# Nanobody design against TnpV

The target is the TnpV protein from Clostridia.

Target sequence: MKDEFISKVGIYGQMHYRYLRENKPSVLGVMRMKGTLRQYLEEVNADAEEMLARLESEMAKSEGVTEALKRQDQMAWVQRKNNIRSRAMEIVQAEVIYV

Starting nanobody, numbered sequentially along the chain: QVQLVESGGGSVQAGGSLRLSCVASGDTSKIKAMGWFRQAPGKEREGVAALRTGFDITYYADSVKGRFTVSLDNAKNTVYLQMNSLKPEDTALYYCAAGRKFYVYPWRPDFSDYWGQGTQVTVSA

Here is the predicted structure of the unmutated complex.
């Protein structure tokens, strides 16, 4: 059996789908039977995207990662943005995706 | 805007049970998550239980798994917390919370959009 729509769900929803398949297969099965699986995974994906964006914005603000920094030292700006995204992603995975 | 009103708190001896209720009113159409947090004196607010509205998905703090059950009555816009086998450590002010996105679960109380006033639960030894 294939959930063929999975390729159309965003990457975080796909990650959650794999988590459900490996860790909570009865939950996955119930949502298949009710026809709610696609909507659920799209919602998880949207939540992950929004939480990540919110965390990145808050961390950038608190850590001084600004457009002024980008103009002043583009390499430093990129390095700090990448570090922020990595830390924010760990939080989103722990709280939204792998639960 | 959404208003949350808790009820059902009280005093009970250890081993007892209580059922908390939280009625949501107002424009609830965009609420995607509802749940319960608690705060004991001198401690940080912590998540207890939550659910995604519209799905059969619930979450529990490890400290309450197997003892507490969260549920939702969509017809009444009411979320419940059934608390069994209560311990003195469960003594706290219990808050209902709701969000338009599901990250109200225990790690991010600051992300909840709406809060109730709280209802006191006291469990004596």
């Amino acid at each position: 059996m294939k959930d063929e729509f999975i390729s159309k769900v965003g990457i975080y929803g796909q990650m959650h789908y794999r988590y459900l398949r490996e860790n909570k297969p009865s939950v996955l099965g119930v949502m298949r039977m009710k026809g709610t699986l696609r909507q659920y995974l799209e919602e998880v994906n949207a939540d992950a995207e929004e939480m990540l964006a919110r965390l990145e914005s808050e961390m950038a603000k608190s850590e001084g990662v600004t457009e002024a920094l980008k103009r002043q030292d583009q390499m430093a700006w990129v390095q700090r943005k990448n570090n922020i995204r990595s830390r924010a992603m760990e939080i989103v995975q722990a709280e939204v995706i792998y639960v | 805007q959404v208003q949350l009103v808790e009820s059902g708190g009280g005093s009970v001896q250890a081993g007892g049970s209580l059922r908390l209720s939280c009625v949501a009113s107002g424009d609830t159409s965009k609420i995607k998550a509802m749940g319960w947090f608690r705060q004991a004196p001198g401690k940080e607010r912590e998540g207890v239980a939550a659910l995604r509205t519209g799905f059969d998905i619930t979450y529990y703090a490890d400290s309450v798994k197997g003892r507490f059950t969260v549920s939702l009555d969509n017809a009444k816009n009411t979320v419940y917390l059934q608390m069994n086998s209560l311990k003195p450590e469960d003594t706290a002010l219990y808050y209902c919370a709701a969000g338009r996105k599901f990250y109200v679960y225990p790690w991010r109380p600051d992300f909840s959009d709406y809060w109730g006033q709280g209802t006191q639960v006291t469990v004596s030894a």

Every structure and outcome here is a computed prediction, with no measurements behind it.

## CDR2 and the flank of CDR3

If F55K and R108H are made, the binder is predicted to bind worse than the starting design, the initial reference. In CDR2, F55 lies against target T36, Q39, Y40 and E43, while R108 in CDR3 packs on target M51 and forms a salt bridge with E95. Histidine is shorter and mostly neutral, a poor stand-in for arginine, but the mutant has no reliable pose and either substitution could be responsible.

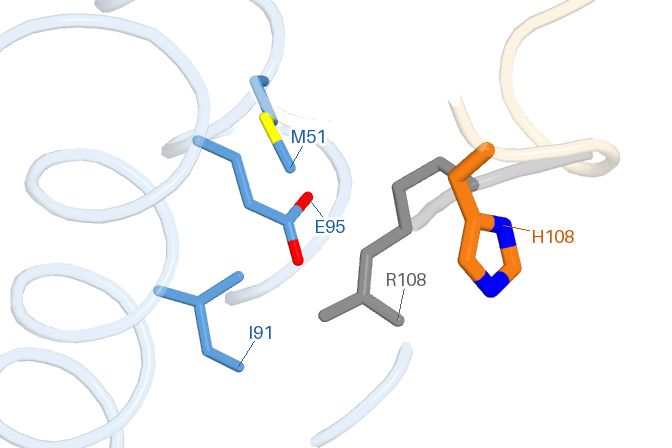
R108H overlaid on the reference pose near target M51, I91 and E95, with the old side chain gray, the new one orange and target residues blue. Each close-up shows one of several predicted models, with close polar atoms joined by dashes; the text counts only contacts that most of the models share.

When I57T is modeled, the complex is destabilized. I57 in CDR2 rests on target M31 and Y40, whereas threonine only grazes these and V27. This greasy patch seems to prefer the larger, nonpolar side chain.

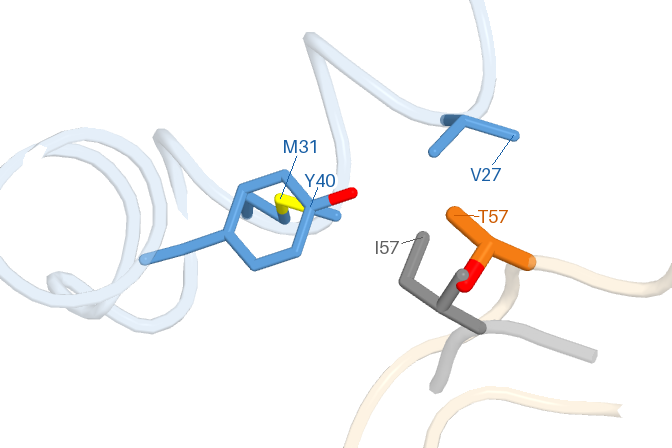
I57T beside target V27, M31 and Y40.

I57Q with Y59R weakens predicted binding. Q57 leaves target M31 and Y40 to hydrogen-bond with the V99 backbone, and R59 trades the tyrosine's packing on V99 for a faint touch on target A94 and E95. Binder R52 also loses its packing on target Y40, as do W107 and R108 on E95, which may outweigh the new bond.

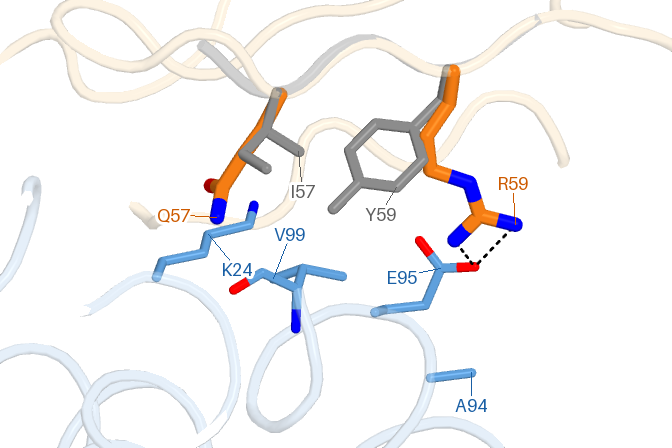
I57Q and Y59R near target K24, A94, E95 and V99, with the reference overlaid on the mutant's pose.

## Aromatic and charged contacts across the loops

In silico, the Y103N/F111I mutant's affinity falls far below the reference's. These CDR3 rings flank target M51, with Y103 also contacting D47 and F111 contacting R54. No dependable pose emerges, but smaller side chains would plausibly leave the methionine poorly covered.

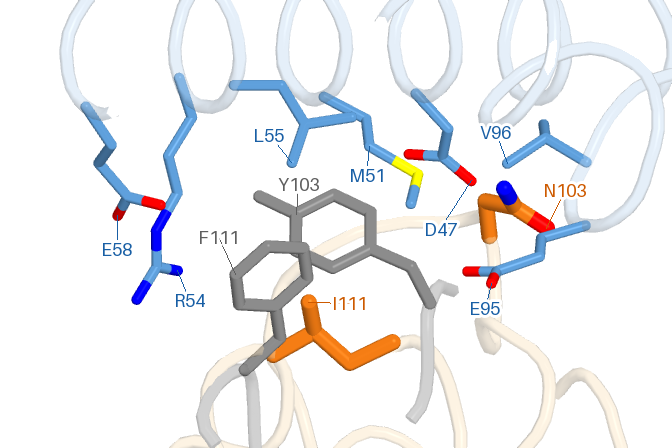
Y103N and F111I overlaid on the reference pose near target D47, M51 and R54.

Per the model, D56L with F102N sharply lowers affinity. Leucine cannot keep the salt bridge from D56 in CDR2 to target K34. F102 in CDR3 hydrogen-bonds to target D47 through a backbone contact, which asparagine could in principle retain, but the mutant's placement is too uncertain to tell.

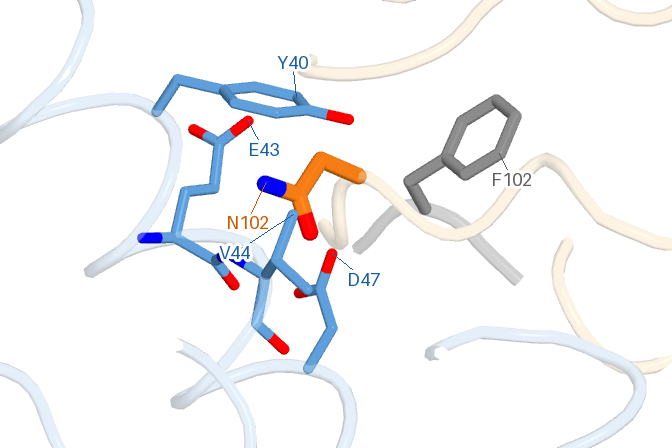
F102N overlaid on the reference pose near target Y40, E43, V44 and D47.

If you make F55L and K101V, predicted binding drops steeply, with no convincing pose. Leucine removes the ring beside target Y40, and valine removes the salt bridge from K101 in CDR3 to target E50. Their effects cannot be separated.

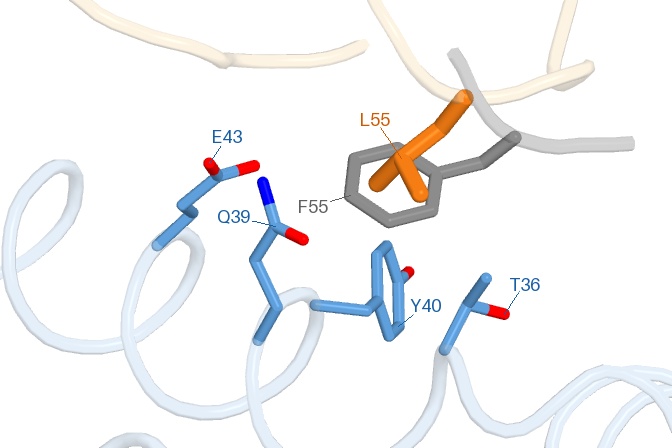
F55L beside target T36, Q39, Y40 and E43.

If F55M and Y59D are made, the binder is expected to bind better, and this mutant becomes the reference. M55 keeps only target Y40 of the phenylalanine's partners, and D59 hardly reaches target V99. Elsewhere, binder Y103 gains packing and a hydrogen bond with target E50, I57 shifts from target Y40 to V99, and R52 stops packing on Y40. The benefit may come from this resettling, though neither substitution can be credited alone.

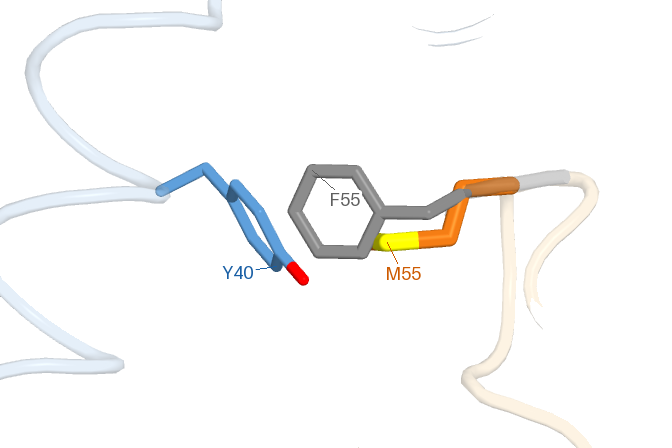
F55M beside target Y40, with the earlier binder overlaid on the mutant's pose.

## CDR3 along the target helices

When Y103L is modeled, the complex is strongly destabilized. The tyrosine packs on target D47, E50 and M51 and hydrogen-bonds to E50, but leucine retains only the D47 contact. Binder K101 also loses a salt bridge to target D47, and W107 its packing on target E95. A nonpolar side chain alone appears insufficient here.

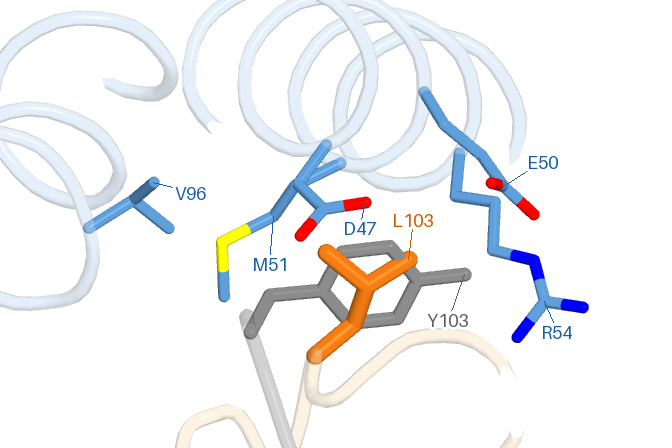
Y103L near target D47, E50 and M51.

R52M with F102I greatly weakens predicted binding and leaves the pose unresolved. In the current reference, R52 in CDR2 hydrogen-bonds to target Y40 and the V96 backbone, while F102 packs on target Y40, E43 and V44. Methionine cannot donate those bonds and isoleucine lacks the flat ring, so either could contribute.

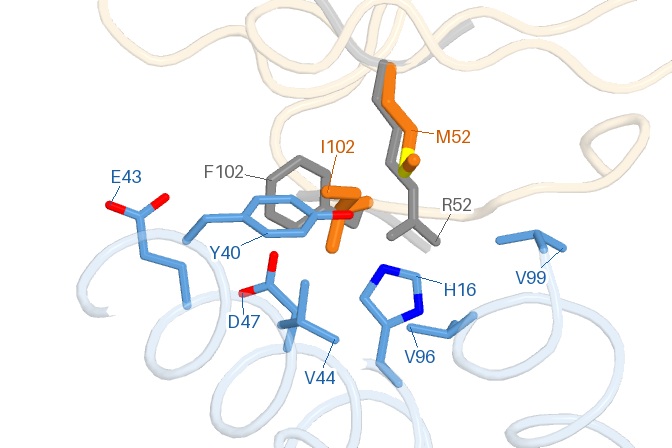
R52M and F102I overlaid on the reference pose near target Y40, E43, V44 and V96.

In silico, the Y103L/F111V mutant's affinity declines steeply, and no trustworthy pose is found. Valine would cover less of target M51, R54 and L55 than F111 does. Since Y103L is already very costly alone, this says little about position 111.

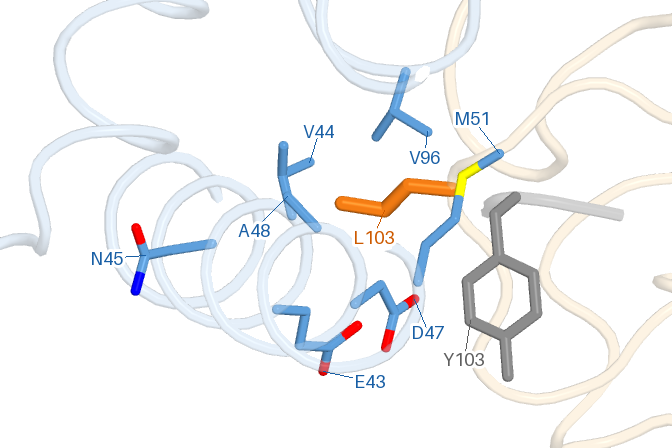
Y103L overlaid on the reference pose near target V44, D47 and M51.

Per the model, Y105N lowers affinity substantially. Y105 in CDR3 packs on V99, the last residue of the target sequence, and the mutant cannot be placed reliably. That modest contact hardly explains so large a loss, so the ring may also support the loop's shape.

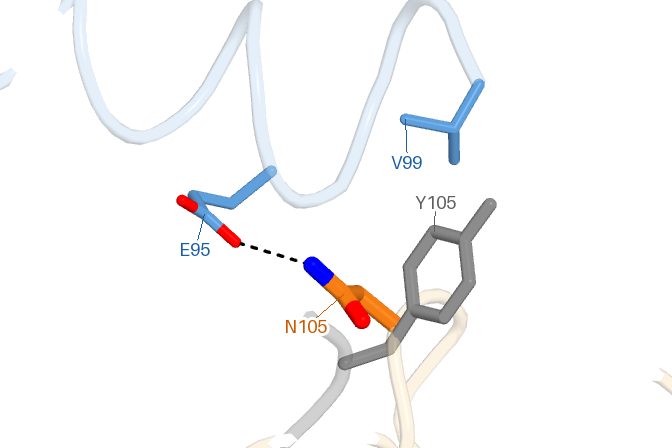
Y105N near target E95 and V99.

If you make F111Y, predicted binding goes up, and the substitution joins the reference. The ring stays on target M51 and R54, exchanges L55 for E58, and hydrogen-bonds to E58. The added hydroxyl likely suits this spot because an acidic partner lies just beyond the nonpolar surface.

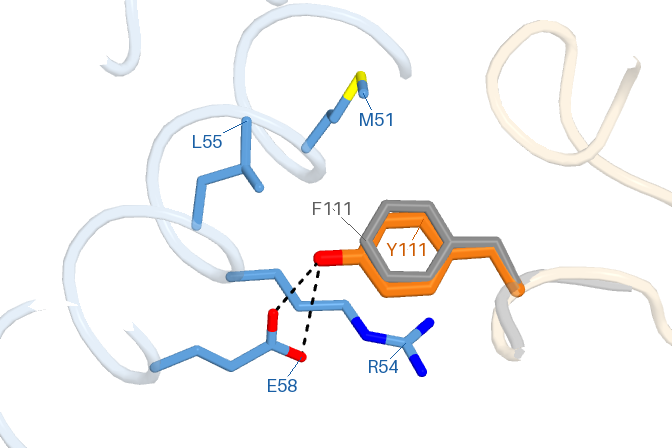
F111Y beside target M51, R54, L55 and E58.

If Y103R is made, the binder is predicted to bind far worse, with no settled pose. Arginine might seem a match for target D47 and E50, but tyrosine also packs on M51 while bonding to E50. Positive charge apparently cannot replace that fit.

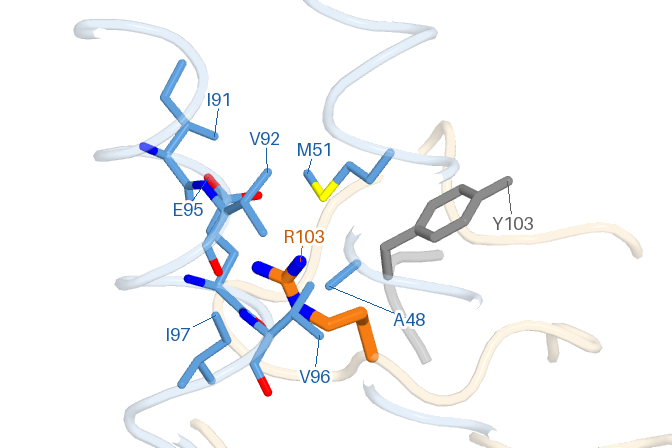
Y103R overlaid on the reference pose near target M51, E95 and V96.

When M55S and Y111F are modeled together, the complex is destabilized. Serine makes no lasting target contact where methionine packs on Y40. F111 keeps target M51 and R54 but loses E58, undoing the previous gain, so the cost of serine itself is unclear.

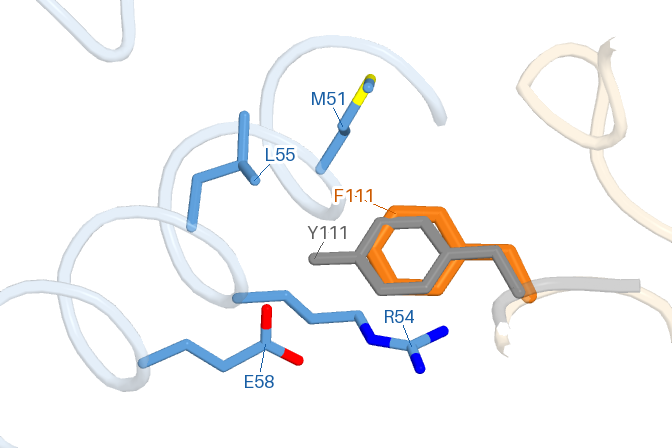
Y111F beside target M51, R54, L55 and E58.

K101H with Y111V weakens predicted binding. K101 forms salt bridges with target D47 and E50, whereas histidine only packs on and hydrogen-bonds to D47. V111 keeps target R54 but loses M51 and E58. Binder D59 gains packing on target V99, but K32 in CDR1 loses its salt bridge to target D47, and D110 comes close to the like-charged target E58.

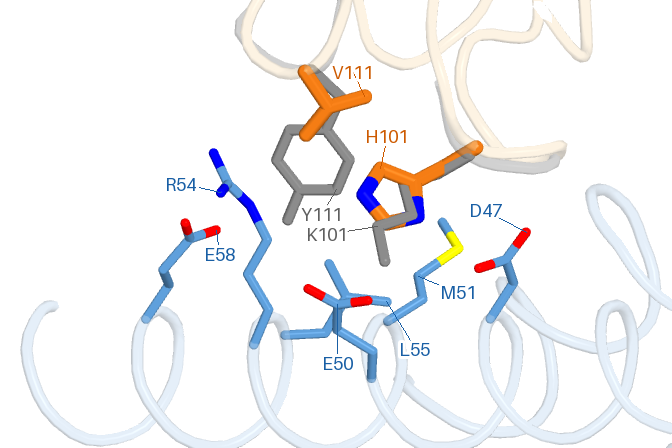
K101H and Y111V near target D47, E50, M51, R54 and E58.

In silico, the Y103H/D110E mutant's affinity drops far below the reference's, and its pose is uncertain. D110 in CDR3 only brushes target R54, while Y103 is closely engaged. Histidine's shorter reach toward target E50 is a plausible cause, although the longer glutamate could contribute.

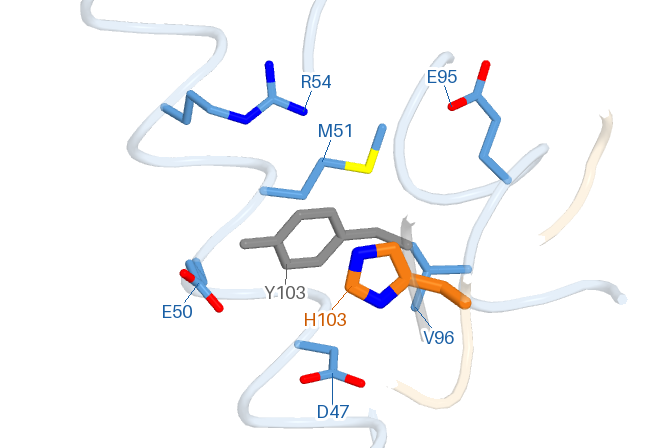
Y103H near target D47, E50 and M51.

Per the model, K101Y sharply lowers affinity and yields no credible pose. Tyrosine is bulky and neutral, so it cannot reproduce the lysine's salt bridges to target D47 and E50. This acidic patch seems to need a flexible, positive side chain.

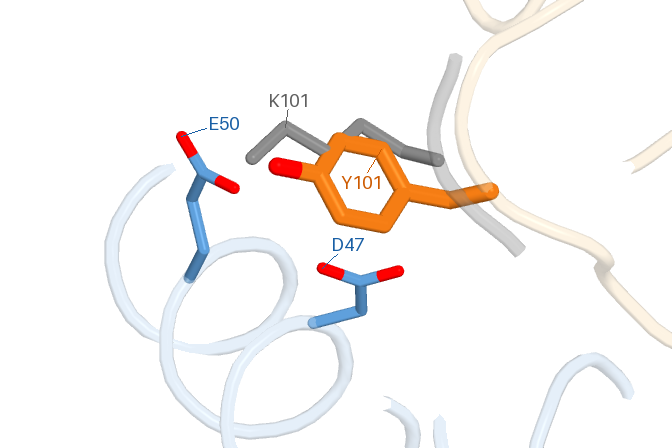
K101Y overlaid on the reference pose near target D47 and E50.

If you make F102V and Y111D, predicted binding falls a long way, again without a clear pose. Valine offers less surface to target Y40, E43 and V44. Aspartate removes the ring from target M51 and could repel E58, but neither substitution is tested alone.

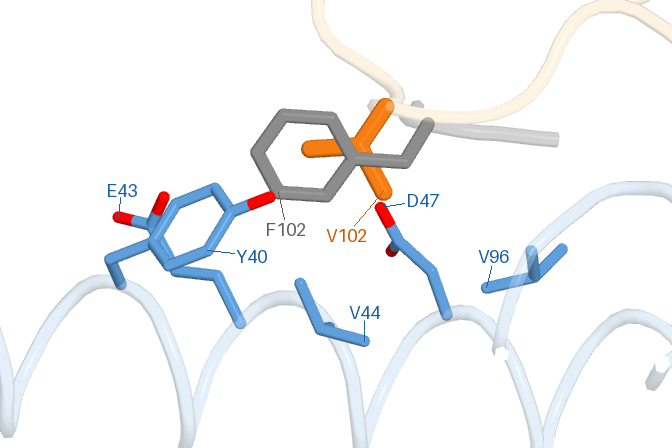
F102V near target Y40, E43, V44 and D47.

## The whole interface

The best design carries F55M, Y59D and F111Y. It is predicted to bind far better than the starting design, with moderate confidence in its modeled interface.

Final sequence: QVQLVESGGGSVQAGGSLRLSCVASGDTSKIKAMGWFRQAPGKEREGVAALRTGMDITDYADSVKGRFTVSLDNAKNTVYLQMNSLKPEDTALYYCAAGRKFYVYPWRPDYSDYWGQGTQVTVSA

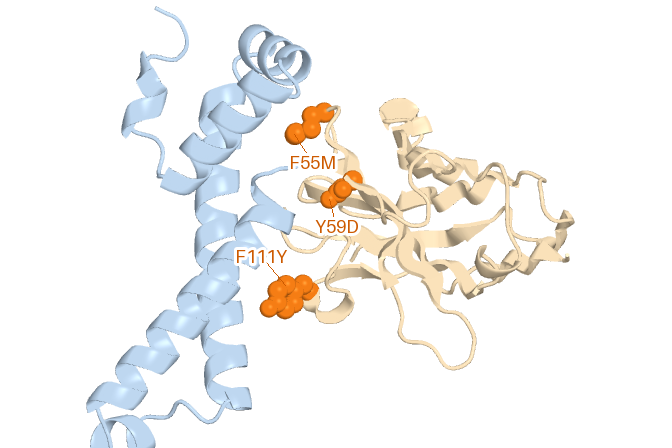
The final complex, with the target pale blue, the binder pale orange and side chains that differ from the start as orange spheres.

The predictions favor a CDR3 that combines aromatic packing with polar bonds to the target's acidic helical face. The clearest preferences, from single substitutions, are lysine at binder position 101 for target D47 and E50, tyrosine at 103 for E50 and M51, tyrosine at 105, and tyrosine at 111 for M51, R54 and E58. In CDR2, isoleucine at 57 is favored over threonine and ends up against target V27 and V99.

Other positions are supported only by paired substitutions or modeled contacts. Binder F102 covers target Y40, E43 and V44, and M55, introduced with D59, packs on Y40. R52 hydrogen-bonds to target H16, Y40 and the V96 backbone. K32 pairs with target E43 and D47, while W107 and R108 meet E95.

The predictions argue against shrinking the CDR3 rings, neutralizing K101, or trading Y103 for a purely nonpolar or positively charged side chain. They favor keeping the rings in place and adding a hydrogen-bond donor where a target acid is within reach.